Designing an antibody Fv against a Pantoea YmgB/AriR family protein

An arginine near the end of a helix stands out in this site on the target, a biofilm development regulator of the YmgB/AriR family from Pantoea. The starting antibody surrounds it with acidic, aromatic and aliphatic side chains. All structures and binding changes described here are computational predictions, not experimental observations.

Target sequence: MQQTLITSEYEMSAFLQAFDERYDDEKRVLSEAVVFLLARSGRASRKAILLYLIAELEGTQDVIRLNVLRSCLELVTRPADYTDN

Starting design: VH: QVHLVQSGAEVKKPGASVKVSCKASGYISALYEIHWVRQAPGQRLEWMGWIHPELDDTRYSQKFQDRVTITRDTSASTAYMELSSLRSEDTAVYYCALGLIIRFSIVISIWGQGTMVTVSS VL: DIVMTQSPDSLAVSLGERATINCKSSQNLFYSSTNKNLLAWYQQKPGQPPKLLFYWASTRYSGVPDRFSGSGSGTDFTLTISSLQAEDVAVYYCHQDFKSPYTFGGGTKVEIK

In silico complex, binder last:
């Protein structure tokens, strides 16, 4: 299971390191989400990150960004023991 | 299409507490926060705190941290703001409002009608 | 806390003339991740709740007339009414949502001269 609550930059780094290096665009988006949530509420839960991504999907028409956001949703919803081949 | 209806005016004595309700009619997305903002007569608006009903997260202004509690009843589509240890300086109109986060900004577009709370001895 | 300072406190403008309202924040409101300034403008008429005009400093909310415009960046922001109408008589507030507590300016009362 991925970490369900992020409260520090250290925990954010650990969260992002769990994803394969081919997901650089997704990691950038997820990093921005966590930074925002930490600044706003002092914590970033998995549910808060999902709601953030949904709000971003509703606010964009850019197909490239939409694809990255959908990929972010898939990465965040995966079970903790899931591995991407 | 969404309306916020607040409870009626209150008159309180110093030292008492007040609990204002804010009921949403219509559909509210899981993306909305409920904010509480007050305005003393002739004064500026003053943000008190917010609750995210879906996440059950709250944030309070440091000024009110010790005296304010914001809660929700999801089954009733209602949020509550309780302010304790009232003083005459707490005499104000108290608003609830819906805030949507759009690209890191809070868009507060739907406001309740306001609830006048008068604190007098 | 981020202090929001508005000027002038009150403004009397003839119908059809330009009204200019200034807002200054004690800290930079620019959010680098979106390249947006986290500042909003509200209109409030007596006995009514506030009404949103702009967010991101310059993005017009739905239904706000074209005569209103928001501009500025960083710490200095402006709300302009290009041709004042009678229904524009109100108090106008700037508001920052950059950092909690989310603070409002002191307001600018706009009246017909």
């Amino acid at each position: 299971m991925q970490q369900t609550l992020i409260t520090s930059e250290y925990e954010m780094s650990a969260f992002l390191q769990a994803f394969d290096e081919r997901y650089d665009d997704e990691k950038r988006v997820l990093s921005e989400a966590v930074v925002f949530l930490l600044a706003r509420s002092g914590r970033a839960s998995r549910k808060a990150i999902l709601l953030y991504l949904i709000a971003e999907l509703e606010g964009t028409q850019d197909v490239i960004r939409l694809n990255v956001l959908r990929s972010c949703l898939e990465l965040v919803t995966r079970p903790a023991d899931y591995t991407d081949n | 299409q969404v309306h916020l209806v607040q409870s009626g005016a209150e008159v309180k004595k110093p030292g008492a507490s007040v609990k204002v309700s804010c009921k949403a009619s219509g559909y509210i997305s899981a993306l909305y926060e409920i904010h509480w903002v007050r305005q003393a007569p002739g004064q500026r608006l003053e943000w008190m705190g917010w609750i995210h009903p879906e996440l059950d997260d709250t944030r309070y202004s440091q000024k009110f941290q010790d005296r304010v509690t914001i809660t929700r009843d999801t089954s009733a589509s209602t949020a509550y703001m309780e302010l304790s240890s009232l003083r005459s300086e707490d005499t104000a109109v108290y608003y609830c409002a819906l805030g949507l986060i759009i690209r890191f900004s809070i868009v507060i577009s739907i406001w309740g009608q306001g609830t006048m709370v008068t604190v007098s001895s | 806390d981020i202090v929001m300072t508005q000027s002038p406190d009150s403004l009397a403008v003839s119908l059809g003339e330009r009204a200019t309202i200034n807002c200054k924040s004690s800290q930079n409101l620019f959010y680098s991740s979106t390249n947006k300034n986290l500042l909003a403008w509200y209109q409030q008429k007596p006995g009514q709740p506030p009404k949103l005009l702009f967010y991101w400093a310059s993005t017009r909310y739905s239904g706000v007339p074209d005569r209103f415009s928001g501009s500025g960046s960083g710490t200095d922001f402006t709300l302009t009414i290009s041709s004042l109408q009678a229904e524009d008589v109100a108090v106008y507030y700037c508001h920052q949502d950059f950092k909690s507590p989310y603070t409002f300016g002191g307001g600018t009362k706009v009246e017909i001269k």

Numbering is sequential along each chain and follows no antibody scheme. Binder residues are marked heavy or light, and unmarked residues belong to the target. Each round starts from the parent, the best design so far.

Round 1 makes light Y102→N in CDR-L3, where the tyrosine hydrogen-bonds to that arginine, R40. The variant is predicted to bind neither more strongly nor more weakly than the parent, which stays. The asparagine makes no lasting contact and heavy I101 leaves F36 and R40, but light D97 gains a salt bridge to R40 that may offset the losses.

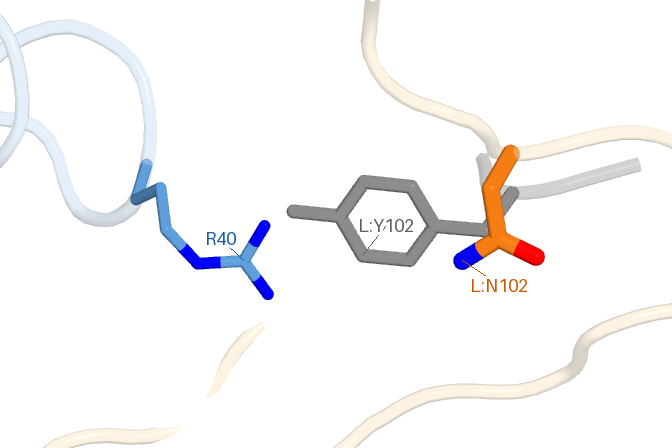
Light Y102→N beside R40, with the old side chain gray, the new one orange and target residues blue. The close-ups each come from a single predicted structure, whose polar contacts are dashed; the text goes by what most predictions agree on, which may be fewer bonds.

Round 2 makes heavy E54→I in CDR-H2, where the glutamate lies against K47 and L51 and forms a salt bridge with K47. Predicted affinity after the replacement is reduced, and the parent stays. The variant cannot be placed reliably on the target, so the lost charge pairing is only a plausible cause.

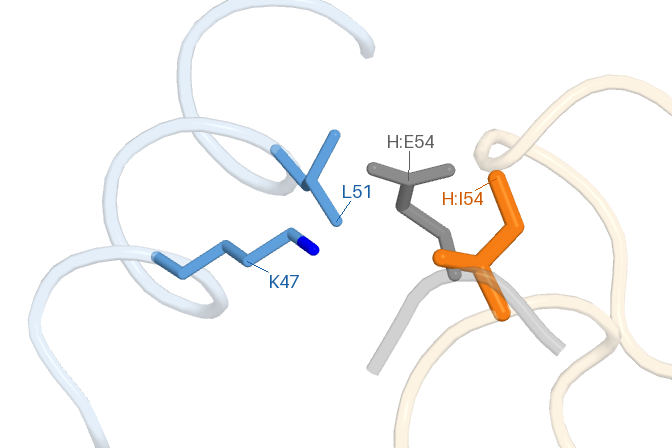
Heavy E54→I with K47 and L51.

Round 3 combines heavy I106→V, light S33→Y and light Y102→F. In the parent, the CDR-H3 isoleucine rests on R40, the CDR-L1 serine grazes E32, and the tyrosine hydrogen-bonds to R40. The modelled interaction gains strength over the parent, and all three replacements are carried forward. Heavy V106 touches both F36 and R40, light Y33 reaches V35, and light F102 only brushes R40. Heavy L31 and heavy I101 also shift onto Y52. Better coverage of nonpolar surface may explain the gain, but no single replacement can take the credit.

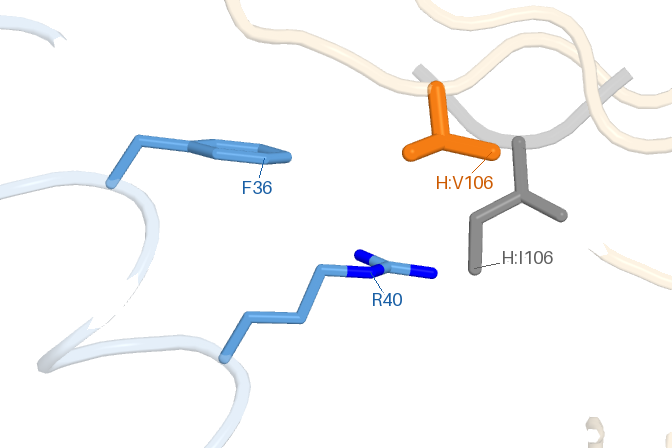
Heavy I106→V with F36 and R40.

Round 4 makes heavy V106→F, replacing the valine that sits against F36 and R40. If this goes ahead, the parent is expected to be the better binder by far, so valine stays. No dependable bound structure emerges. A position that accommodates isoleucine or valine probably lacks room for an aromatic ring.

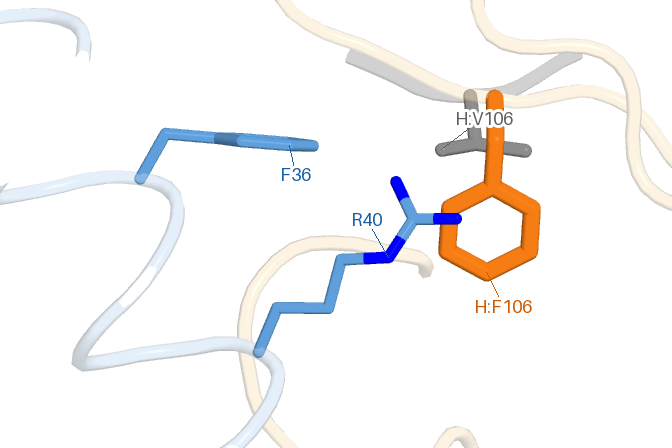
Heavy V106→F with F36 and R40.

Round 5 makes heavy Y27→F in CDR-H1, where the tyrosine only skims E58. The variant is computed to be about as strong a binder as the parent and is set aside. The phenylalanine has no stable contact, and heavy R103 stops resting on E56. The hydroxyl seems to contribute little here.

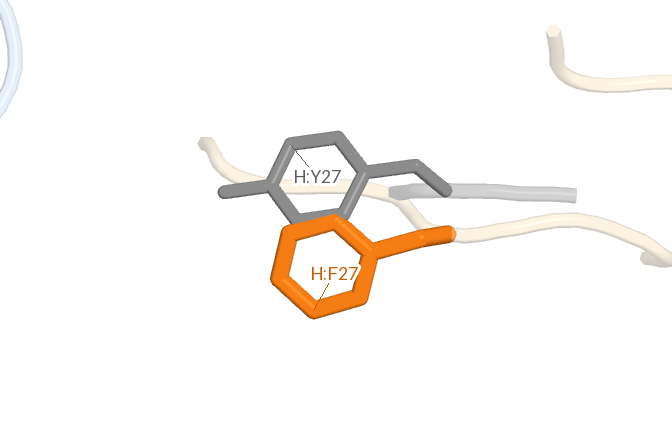
Heavy Y27→F, with the old binder overlaid on the new pose and no target residue near enough to draw.

Round 6 makes heavy F104→G in CDR-H3, removing a ring that spreads across V29, E32, A33, F36, Y52 and E56. Predicted affinity is greatly improved, and the variant becomes the parent. The glycine backbone hydrogen-bonds to Y52, while heavy Y27 settles against E58 and heavy A30 against L51. Despite its broad contact, the ring may have kept the loops from seating well. Glycine removes that bulk and allows more backbone conformations.

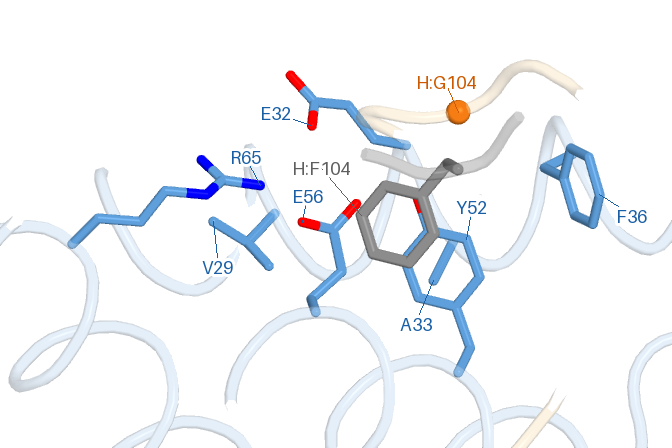
Heavy F104→G with V29, E32, A33, F36, Y52, E56 and R65.

Round 7 combines heavy A30→S, heavy H52→I and heavy G104→F. The alanine nestles against L51, I54 and A55 and bonds to E58 through its backbone, the histidine grazes S41, and the glycine bonds to Y52. The modelled interaction loses strength against the parent, and the set is dropped. Heavy S30 hydrogen-bonds to the backbone of L51 and A55, heavy I52 grazes S41, and heavy F104 covers E32, A33, F36 and Y52 while keeping the backbone bond. The restored bulk or a hydroxyl in a nonpolar patch could be responsible, but this round cannot separate them.

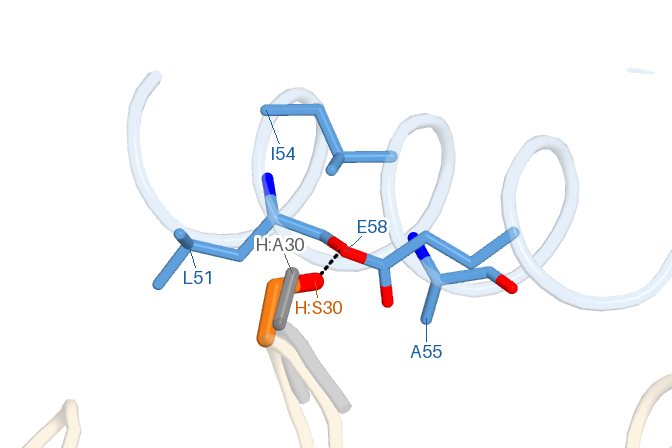
Heavy A30→S with L51, I54, A55 and E58.

Round 8 makes heavy I101→Q in CDR-H3, where the isoleucine lies against F36 and Y52. With this replacement, the parent is predicted to remain the better binder, so isoleucine stays. The glutamine hydrogen-bonds to E56 and the Y52 backbone but loses F36. Polar groups must shed water to form such bonds, which probably leaves too little gain to repay the lost hydrophobic contact.

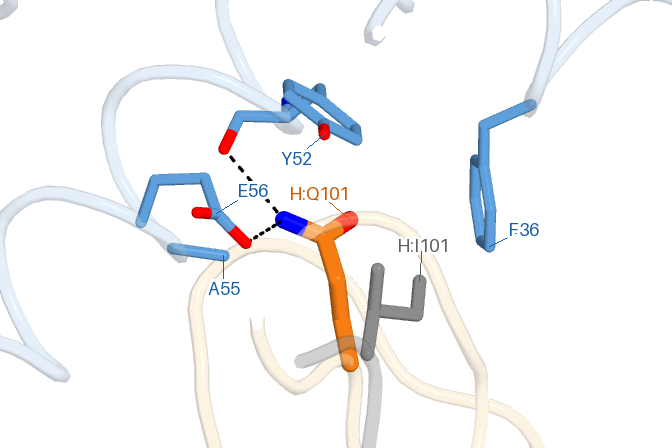
Heavy I101→Q with F36, Y52, A55 and E56.

Round 9 makes heavy L31→F in CDR-H1, where the leucine touches L51 and Y52. The variant is modelled as neither a stronger nor a weaker binder, and leucine is kept. The ring retains those neighbors and adds F36 and L37. This patch appears to have room for a larger hydrophobic side chain without rewarding it.

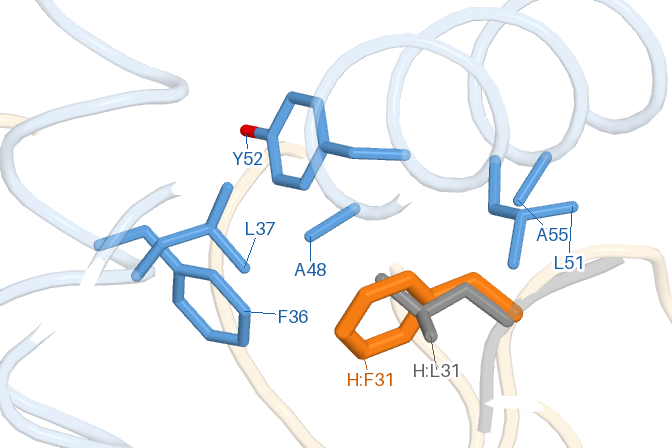
Heavy L31→F with F36, L37, A48, L51, Y52 and A55.

Round 10 makes heavy H52→I alone, at a CDR-H2 position in marginal contact with S41. Predicted affinity is improved, and the replacement is carried forward. The isoleucine also hardly reaches S41, heavy L55 leaves L51, and light D97 loses a salt bridge to R40, so the contacts do not explain the gain. The result does suggest that the loss in round 7 came from one or both of the other replacements.

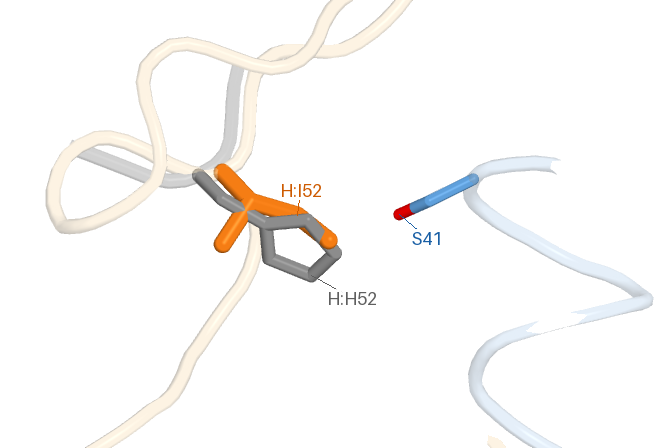
Heavy H52→I with S41.

Round 11 combines heavy Y27→S, heavy S29→E and heavy W50→G. The tyrosine now rests on E58 and hydrogen-bonds to it, the serine brushes A55 and E58, and the tryptophan lies against R40. The computed interaction loses a great deal of strength against the parent, which stays. With no trustworthy pose, the cause is uncertain. The new glutamate may repel E58, and the glycine may leave a cavity beside R40.

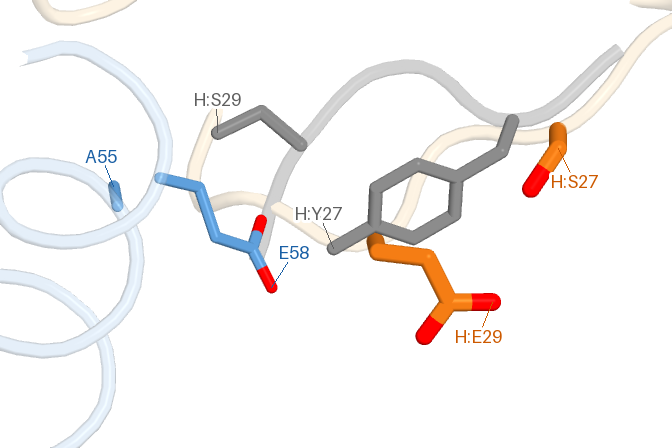
Heavy S29→E and heavy Y27→S with A55 and E58.

Round 12 makes light K99→S in CDR-L3, where the lysine has no persistent contact with the target. If this goes ahead, the parent is expected to be roughly matched as a binder, and it is retained. The serine also stays clear of the target, which likely explains the indifference.

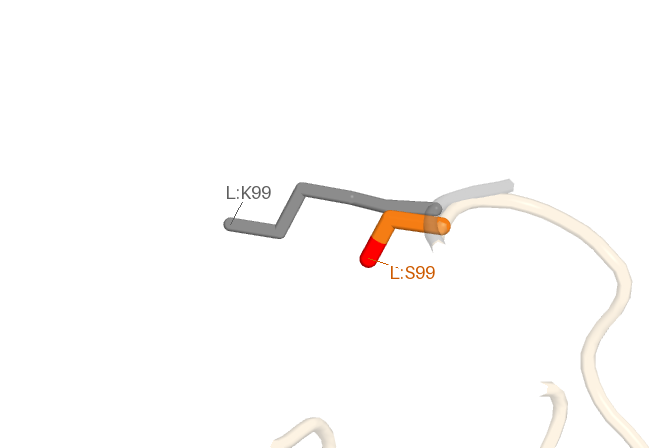
Light K99→S, with no target residue near enough to draw.

Round 13 makes heavy W50→E in CDR-H2, replacing the ring that lies against R40. The variant is predicted to bind about as well as the parent, so tryptophan stays. The glutamate forms a salt bridge with R40, as does light D97. Arginine pairs well with either an aromatic face or a carboxylate, and here one seems to substitute for the other.

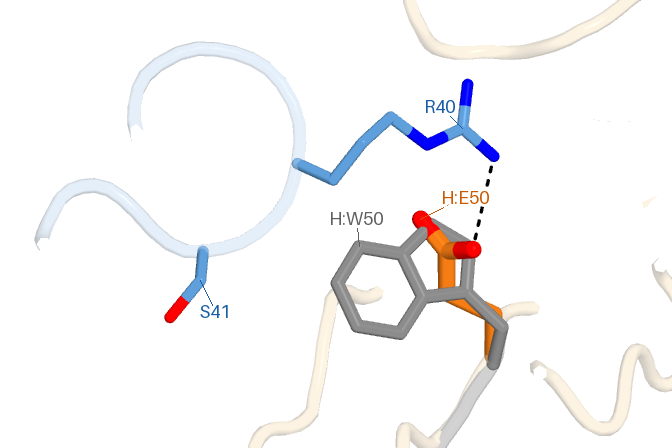
Heavy W50→E with R40 and S41.

Round 14 makes heavy D57→I in CDR-H2, where the aspartate hydrogen-bonds to S41 and forms a salt bridge with R43. Predicted affinity is essentially unchanged, and the parent stays. The isoleucine simply leans on S41, and heavy R59 loses its bond to the R40 backbone. New packing of heavy E33 against R40 and heavy L55 against L51 may compensate.

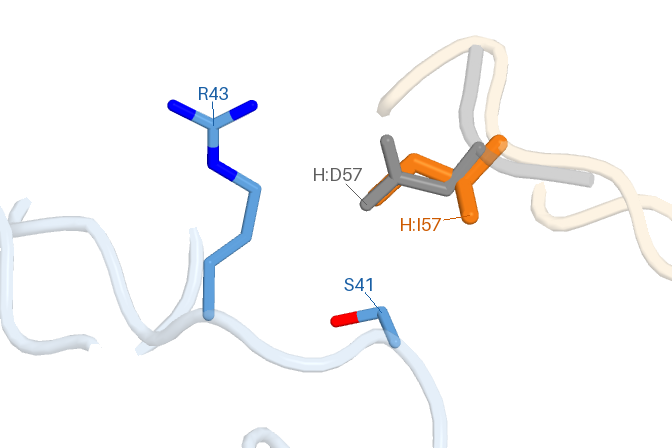
Heavy D57→I with S41 and R43.

Round 15 makes heavy Y27→N, replacing the tyrosine that touches and hydrogen-bonds to E58. The modelled interaction keeps about the strength of the parent, and the replacement is not adopted. The asparagine finds no steady partner, and heavy A30 leaves L51. As in round 5, contact between this position and E58 appears dispensable.

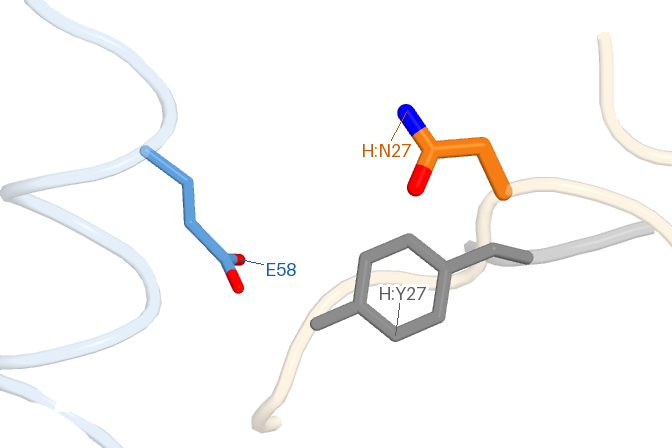
Heavy Y27→N with E58.

The best design overall is the one from round 10, which carries heavy H52→I, heavy F104→G, heavy I106→V, light S33→Y and light Y102→F. It is predicted to bind far better than the start, and its interface is modelled with confidence.

Final design: VH: QVHLVQSGAEVKKPGASVKVSCKASGYISALYEIHWVRQAPGQRLEWMGWIIPELDDTRYSQKFQDRVTITRDTSASTAYMELSSLRSEDTAVYYCALGLIIRGSVVISIWGQGTMVTVSS VL: DIVMTQSPDSLAVSLGERATINCKSSQNLFYSYTNKNLLAWYQQKPGQPPKLLFYWASTRYSGVPDRFSGSGSGTDFTLTISSLQAEDVAVYYCHQDFKSPFTFGGGTKVEIK

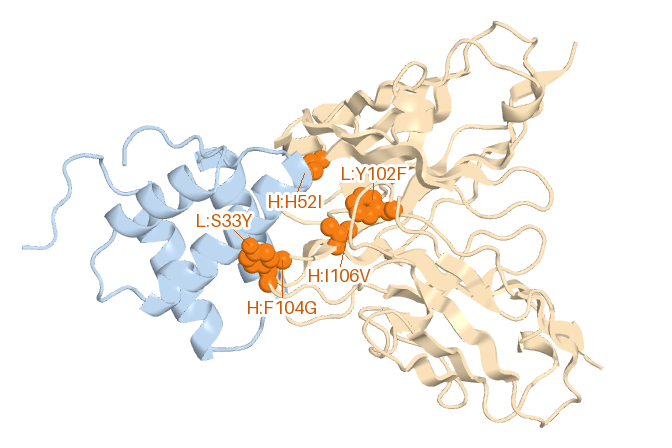
The whole final complex, with the target pale blue, the binder pale orange and side chains that differ from the start as orange spheres.

Against this target, the predictions favor compact hydrophobic side chains over F36, L51 and Y52: isoleucine at heavy 101, valine at heavy 106, and leucine or equally phenylalanine at heavy 31, with heavy A30 alongside. They strongly favor glycine over phenylalanine at heavy 104, whose backbone meets Y52, and for unclear reasons prefer isoleucine to histidine at heavy 52. R40 is held by heavy E33 and by either a ring or an acid at heavy 50. Light Y33 and light F102 add contact with V35 and R40, though their benefit is predicted only together with heavy V106. Heavy 27, heavy 57 and light 99 tolerate the single replacements tried.

The predictions disfavor a ring at heavy 104 or 106, a polar amide at heavy 101, isoleucine in place of the acid at heavy 54 near K47, and stripping the heavy 27 and 50 rings while adding an acid near E58. Extra contacts or hydrogen bonds alone are a poor guide to predicted affinity here.